The target is a TfoX C-terminal domain-containing protein from the Bacteroidota/Chlorobiota group.

Target sequence: MSKKKIKNTALQKIKNLGPVSTIWLNSIDVHTIDDIKKLGPIVIYHMLKAHGYNVNILMVYALQGAIMDCHWNEIPDKLKKEFQKEIKNNSMKFI

Starting antibody Fv, numbered sequentially along each chain: VH: EVQLEQSGAELMKPGASVKISCKATGYSIYDHHMEWIKQRPGHSLEWIGEILLLLGNIYYNEKVKGKVTFTADASSNTAYMQLSSLTSEDSAVYYCARITHAPAYWGQGTTLTVSS VL: DIELTQSPATLSVTPGDSVSLSCRASQSVVTLLHWYQQKSHESPRLLIKYTSMLESGIPSRFSGSGSGTDFTLSINSVETEDFGVYFCQQSFSRPVTFGGGTKLDIK

Predicted complex (target, then binder):
Amino acid sequence: MSKKKIKNTALQKIKNLGPVSTIWLNSIDVHTIDDIKKLGPIVIYHMLKAHGYNVNILMVYALQGAIMDCHWNEIPDKLKKEFQKEIKNNSMKFI
Amino acid sequence: EVQLEQSGAELMKPGASVKISCKATGYSIYDHHMEWIKQRPGHSLEWIGEILLLLGNIYYNEKVKGKVTFTADASSNTAYMQLSSLTSEDSAVYYCARITHAPAYWGQGTTLTVSS
Amino acid sequence: DIELTQSPATLSVTPGDSVSLSCRASQSVVTLLHWYQQKSHESPRLLIKYTSMLESGIPSRFSGSGSGTDFTLSINSVETEDFGVYFCQQSFSRPVTFGGGTKLDIK
């Protein structure tokens, strides 16, 4: 954690999102829960990966939980499986 | 209101170096990515890379390795791109931009002409 | 690198015509595909972001569709101000890449 003061943003007040995830989201211009709802967890996950952030499926659950106002591990199992499938399908490498 | 204002056109000789500036207003370059794009006449746009000061992250497109150096000065809110060992292939319009996420903002472009 | 292939390279139309411009990605970019217009001697102007989201201030005659690898920009009833070059751009992975462009000319 940097010695620098972490900016107070709307995302820091949202369930499942901490100082580090807030910095990452702010750096790609995701600042509010409405931004998260408009883009959706899958798009945001890929935006973060495209900038080199080390994110995994737990970030998708955290974002979805923020939308639903619940803890990330309380996401319905069916929805978790759908997210897992979407991430797996989009991870194919060009050969 | 976000604006990106770039330094003026440059006429350079082969072998020289040039530094292009991009001053941002309406936001801080410290905690948002800044990107650079090249466009040669009659060609498409080519992404050069990006810098994020807050985390110290710099990424260069493999196609420009050794040619380009990004720097930035948070106190003046200005990003810089230096091109070295100039050749005629470096003649292009160069843009600073924020394009890998919404919203997209572009500088007005800086024309670089490398002529013997 | 993800290649974006635009077609046609040039499209000649009369004002009032409706047109569709194609962008095909070499691999899925999900919906992280954006469209720009560039007029001579100007910076690119964002029209459509994330496949189908119209940018503020852009006329509603512009629309976007597609997903994965196949994307379309549509212009309903082309106006004289719409002539220029159109680029697609993906933000799914680094390096960011652009299509080769489609030039929209007056017939």

All structures and binding effects here are computational predictions, not experimental measurements.

Are heavy-chain D31E and light-chain S91D likely to make the starting antibody stickier toward the target?

Result: No, likely less sticky. Heavy-chain position 31, in CDR-H1, only grazes target Asn26 and Ser27 as either acid. Light-chain Asp91 skims target His46 and Ala50, so it may bring a charge into the interface without a good partner. The contacts offer no firm explanation.

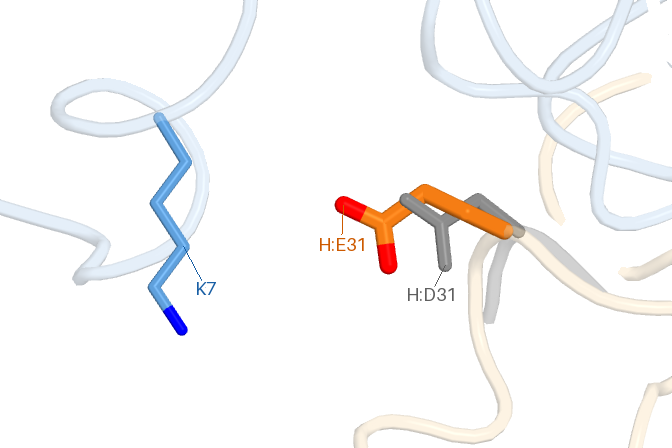
Heavy-chain D31E near target Lys7, with the old side chain gray, the new one orange and target residues blue. These views use one predicted model apiece and draw its polar contacts as dashes; the text goes by what most predictions agree on, which may be fewer bonds.

Is predicted binding enhanced by heavy-chain H101A with light-chain V30I?

Result: Yes, enhanced, and this becomes the reference, the design that further mutations build on. In CDR-H3, alanine keeps the histidine's contacts with target Ile28 and Asp29. In CDR-L1, the larger isoleucine still meets target Asn90 and also reaches Val43 and His46. That extra nonpolar contact may help, although heavy-chain His32 loses its hydrogen bond to the target Asn26 backbone.

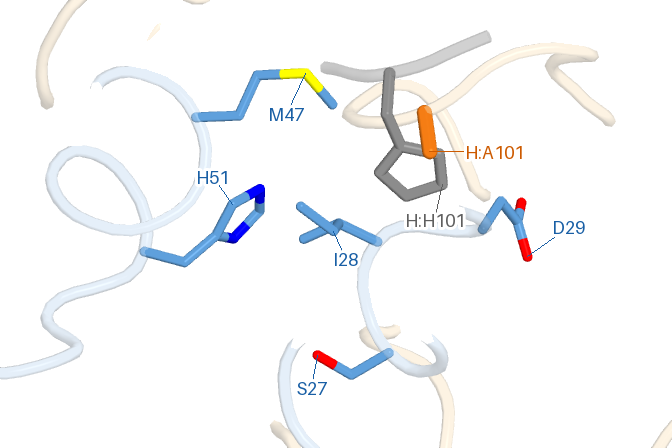
Heavy-chain H101A with target Ser27, Ile28, Asp29, Met47 and His51.

With heavy-chain S28Y and L52K, would the antibody be expected to hold the target more firmly?

Result: No, far less firmly. Heavy-chain position 28 stays clear of the target. In CDR-H2, Leu52 rests against target Ser27, whereas lysine turns to target His51 and Tyr53, hydrogen-bonding to the His51 backbone. The salt bridge from heavy-chain Arg98 to target Asp29 disappears, suggesting that the long, charged side chain unsettles the wider fit.

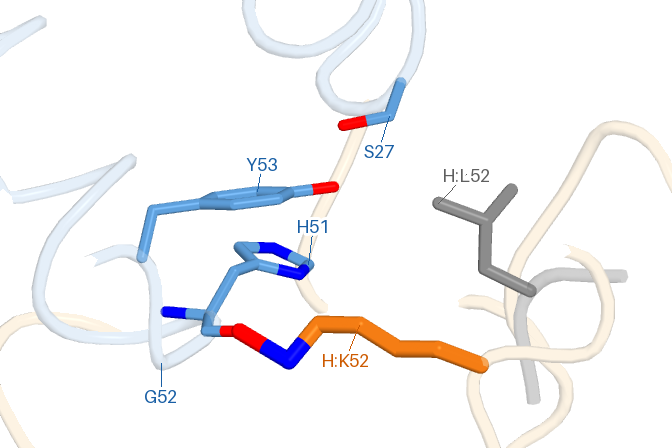
Heavy-chain L52K with target Ser27, His51, Gly52 and Tyr53.

Were the antibody to carry heavy-chain N57R and A102K, how would it fare?

Result: Likely on par with the reference, which stays. Both original residues make only glancing contact. Arg57 lies against target Tyr53 and hydrogen-bonds to the backbone of His51 and Gly52, while heavy-chain Lys102 forms a salt bridge with target Asp35. These polar gains may only repay the cost of shedding water and restraining flexible side chains.

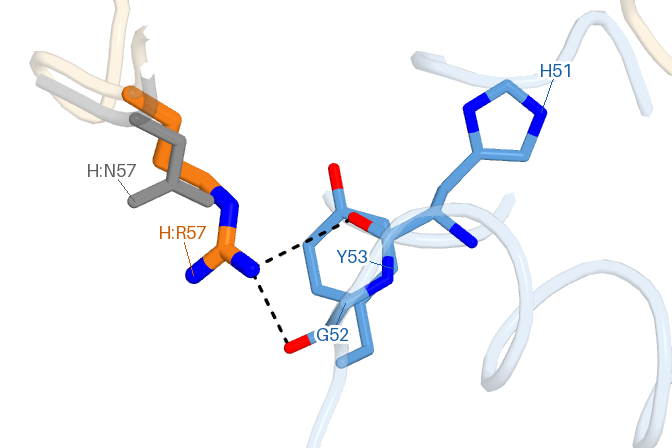
Heavy-chain N57R with target His51, Gly52 and Tyr53.

Are heavy-chain H33F and A102K likely to make the antibody stickier?

Result: Yes, likely stickier, and both enter the reference. In CDR-H1, phenylalanine retains the histidine's contacts with target Ser27, His51 and Tyr53 and adds Ile28, so a more hydrophobic ring seems to suit this patch. Heavy-chain Lys102 again reaches target Asp35, and heavy-chain Thr100 and Ala101 gain hydrogen bonds to target Asp29. Neither mutation is tested alone, so the credit cannot be divided.

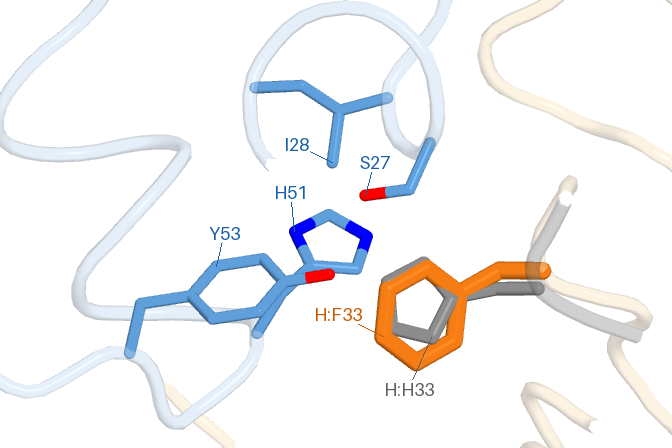
Heavy-chain H33F with target Ser27, Ile28, His51 and Tyr53.

Do heavy-chain G56D and T100G enhance predicted binding?

Result: No, it is essentially unaltered, and neither is kept. Heavy-chain position 56 has no lasting target contact either way. Glycine gives up Thr100's hydrogen bond to target Asp29 and most of its packing. Neighboring heavy-chain Ala101 gains a backbone hydrogen bond with target Ile28, which may compensate.

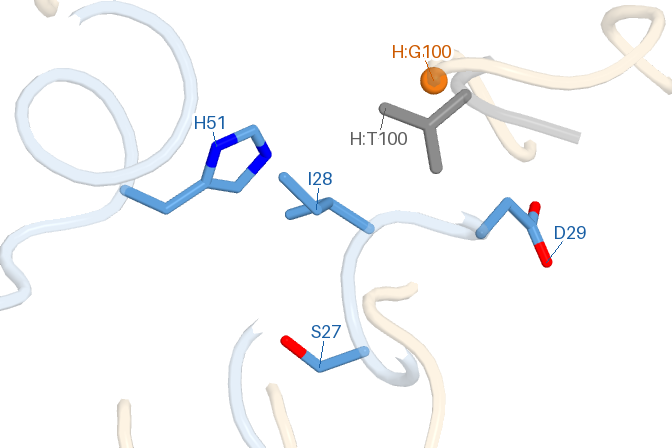
Heavy-chain T100G with target Ser27, Ile28, Asp29 and His51.

Would heavy-chain L55F and light-chain Y50K give a firmer predicted hold?

Result: No, a far weaker one. In the reference, heavy-chain Leu55 nestles against target Ile23 and Tyr53, and light-chain Tyr50, in CDR-L2, covers target Leu39 and Met47. The variant yields no reliable model of the complex, so its contacts are unknown. Replacing a ring with a charge beside hydrophobic residues is one plausible cause.

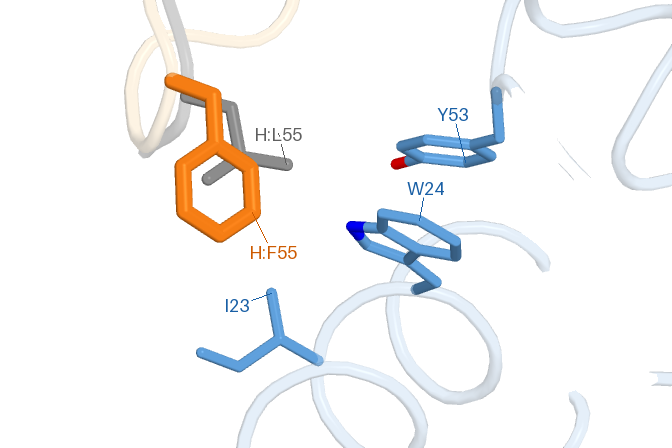
Heavy-chain L55F, laid onto the earlier design's pose, with target Ile23, Trp24 and Tyr53.

How would an antibody carrying heavy-chain T100E and light-chain S91Y fare?

Result: Likely on par with the reference, which is retained. Glutamate keeps contact with target Ile28 and meets His51, but loses the threonine's hydrogen bond to Asp29. In CDR-L3, tyrosine lies against target Ala50 and His51, where serine only brushes Ala50. Heavy-chain Phe33 loses touch with target Ile28, so gains and losses may cancel.

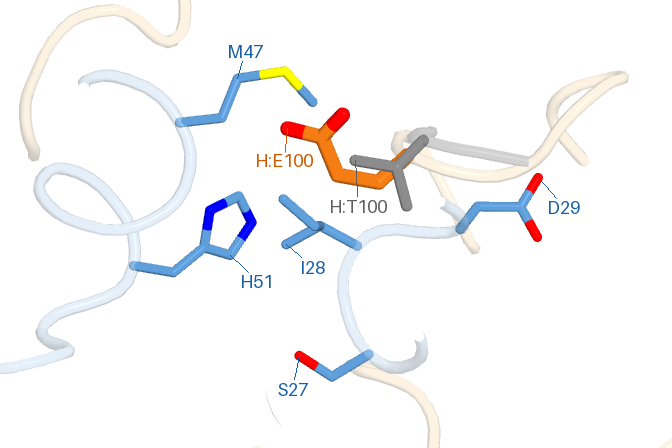
Heavy-chain T100E with target Ser27, Ile28, Asp29, Met47 and His51.

Is the antibody likely to be stickier with heavy-chain T100G and light-chain R94L?

Result: No, likely much less sticky. Heavy-chain Gly100 loses the threonine's contacts with target Ile28 and Asp29. In CDR-L3, leucine still touches target Ala50 but cannot reproduce the arginine's hydrogen bond to its backbone. Since T100G is tolerated alongside G56D, R94L is the likelier cause, though the two losses may compound.

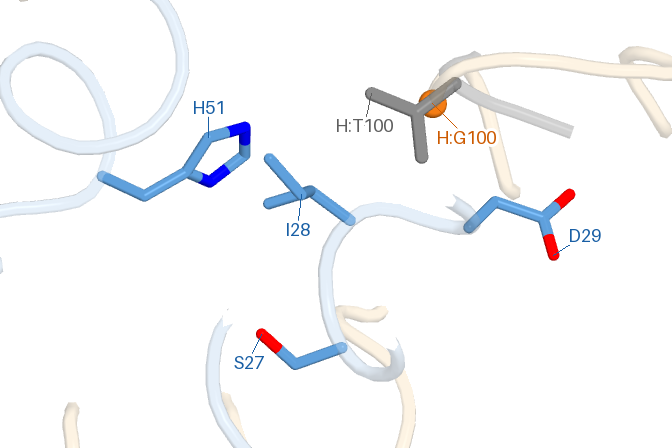
Heavy-chain T100G beside target Ser27, Ile28, Asp29 and His51.

Is computed binding enhanced by heavy-chain F33Y with light-chain T31S?

Result: No, essentially unaltered, so the reference stands. Tyrosine covers the same target residues as phenylalanine, gaining a hydrogen bond to target Tyr53 while the backbone bond with Ser27 is lost. Light-chain position 31 just skirts target Val43 in both forms. The ring appears to matter more than its hydroxyl.

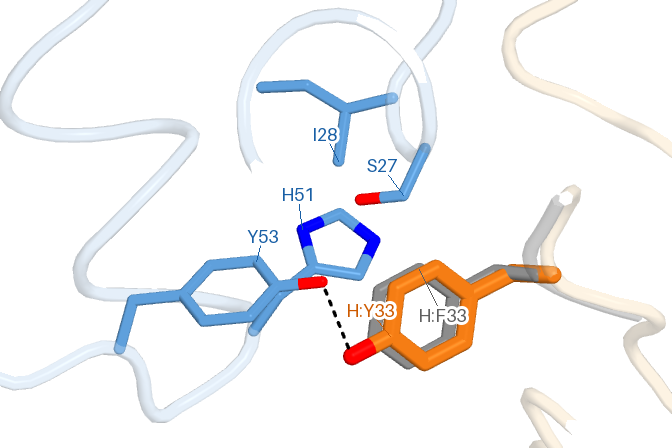
Heavy-chain F33Y with target Ser27, Ile28, His51 and Tyr53.

Given heavy-chain H32Y and G56D, would the antibody be expected to grip more firmly?

Result: Yes, more firmly, and both are carried forward. In CDR-H1, His32 only brushes the target, whereas tyrosine settles against target Ser27, Asp29 and His31. Next door, heavy-chain Asp31 gains a salt bridge with target Lys7, and heavy-chain Asn57 now hydrogen-bonds to the target His51 backbone. The new Asp56 makes no lasting contact, so the tyrosine is the more plausible contributor, though it is not tested alone.

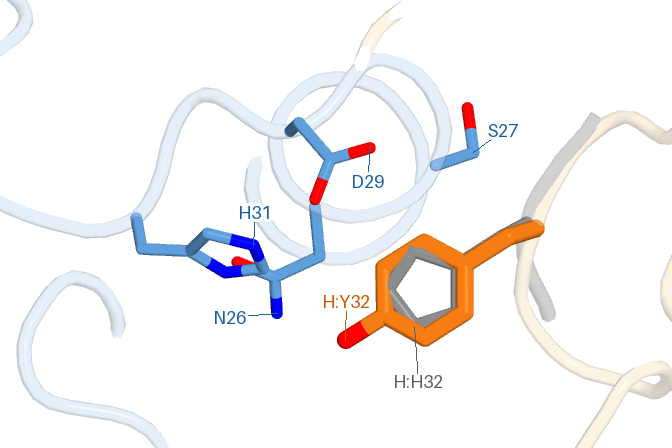
Heavy-chain H32Y with target Asn26, Ser27, Asp29 and His31.

If the antibody carried heavy-chain Y30S and Y32W, how would it compare?

Result: Likely worse than the reference. Heavy-chain position 30 has no stable target contact before or after. Tryptophan keeps target Asp29 and His31 but loses Ser27, and the salt bridge from heavy-chain Asp31 to target Lys7 breaks. The bulkier ring may displace the loop, or Tyr30 may be needed to support it.

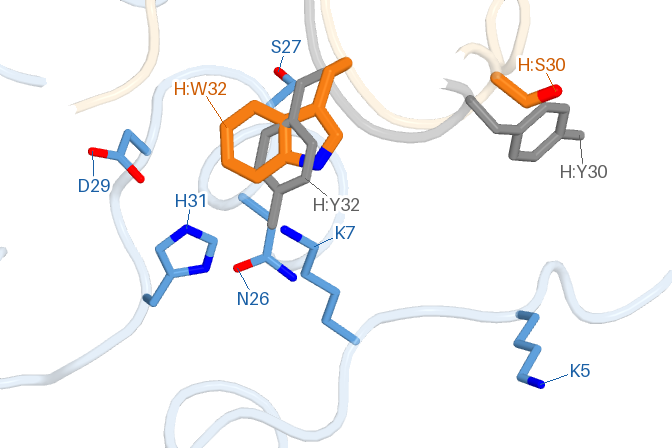
Heavy-chain Y32W and Y30S with target Lys5, Lys7, Asn26, Ser27, Asp29 and His31.

Are heavy-chain F33R and N57R likely to add stickiness?

Result: No, the antibody is likely far less sticky. The mutations remove the ring lying against target Ser27, Ile28, His51 and Tyr53, and the asparagine bonded to the target His51 backbone. No trustworthy pose emerges to show new contacts. N57R is tolerated in an earlier pairing, so suspicion falls on putting a charge in the ring's place.

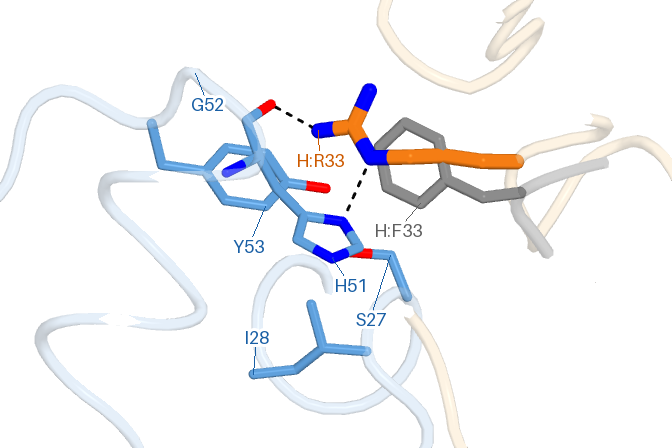
Heavy-chain F33R with target Ser27, Ile28, His51, Gly52 and Tyr53.

Does heavy-chain L52G with light-chain Y50R enhance modelled binding?

Result: No, it is greatly diminished. Glycine loses the leucine's contact with target Ser27, and nearby heavy-chain Leu55 comes away from target Tyr53. Arginine still reaches target Leu39 but, unlike tyrosine, misses Met47. Both mutations strip away nonpolar packing, and either could account for the drop.

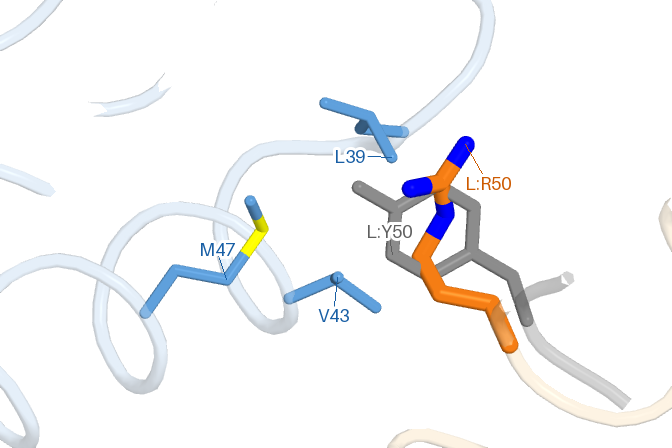
Light-chain Y50R with target Leu39, Val43 and Met47.

Would the predicted hold be firmer with heavy-chain F33V and K102I?

Result: No, far less firm. Valine makes a backbone hydrogen bond with target Ser27 but loses all of the ring's packing, and the salt bridge to target Lys7 also goes. Heavy-chain position 102 by now has no persistent target contact as either lysine or isoleucine. This suggests that position 33 needs a ring's size and shape as well as hydrophobicity.

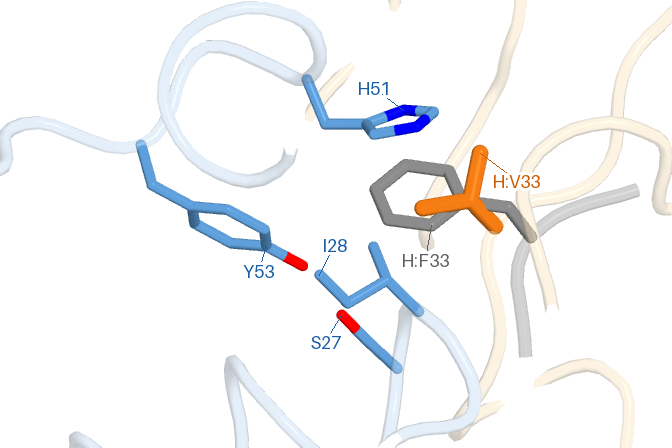
Heavy-chain F33V with target Ser27, Ile28, His51 and Tyr53.

Were the antibody to carry heavy-chain N57T and light-chain Y50K, how would it fare?

Result: Likely far worse than the reference. Threonine loses the asparagine's hydrogen bond to the target His51 backbone. The pose shifts, with lysine leaving target Leu39 and Met47 for a salt bridge with Asp29, and heavy-chain Tyr32 losing its packing. The new charge pair appears to be a poor exchange for the original fit.

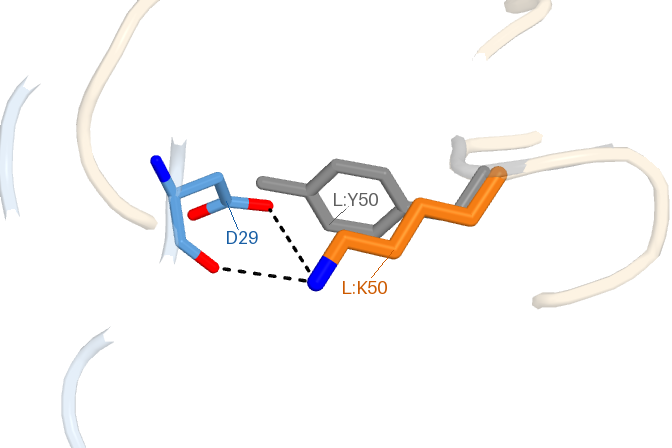
Light-chain Y50K with target Asp29, the old binder laid onto the new pose.

The best design overall carries heavy-chain H32Y, H33F, G56D, H101A and A102K with light-chain V30I. It has a confidently modelled interface and is predicted to bind far better than the starting antibody.

Its sequence: VH: EVQLEQSGAELMKPGASVKISCKATGYSIYDYFMEWIKQRPGHSLEWIGEILLLLDNIYYNEKVKGKVTFTADASSNTAYMQLSSLTSEDSAVYYCARITAKPAYWGQGTTLTVSS VL: DIELTQSPATLSVTPGDSVSLSCRASQSVITLLHWYQQKSHESPRLLIKYTSMLESGIPSRFSGSGSGTDFTLSINSVETEDFGVYFCQQSFSRPVTFGGGTKLDIK

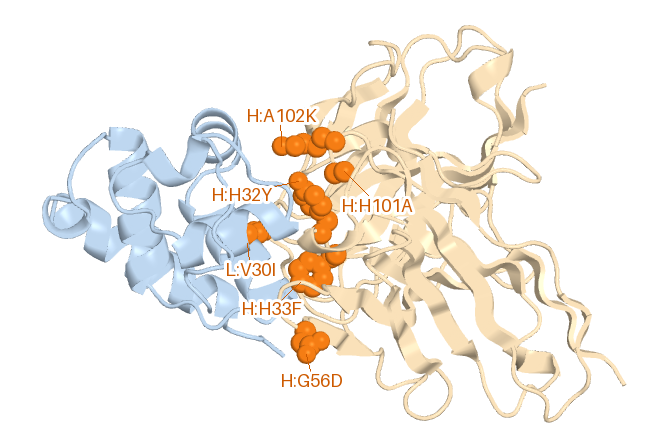
The final complex, with the target pale blue, the antibody pale orange and side chains that differ from the start as orange spheres.

What, then, does this target want from a binder?

On the heavy chain, the predictions favor phenylalanine or tyrosine at 33, against target Ser27, Ile28, His51 and Tyr53, and tyrosine at 32, against target Ser27, Asp29 and His31. The best design also keeps leucines at 52, 54 and 55 over target Ser27, Ile23 and Tyr53, with a small alanine at 101. Heavy-chain position 100 is more forgiving.

On the light chain, they favor Ile30, Leu32 and Tyr50 covering the largely hydrophobic surface of target Leu39, Val43, His46 and Met47. Polar contacts worth keeping run from heavy-chain Asp31 to target Lys7, from heavy-chain Arg98 to target Asp29, and from heavy-chain Asn57 and light-chain Arg94 to the target backbone around Ala50 and His51.

Every mutation is tested in a pair, so individual blame is inferred. With that caution, the predictions argue against positive charges at heavy-chain 33 or 52 or light-chain 50, against shrinking heavy-chain 33 or 52, and against tryptophan at heavy-chain 32 or leucine at light-chain 94. Overall, they favor well-fitted aromatic and nonpolar side chains over new charged contacts that displace existing packing.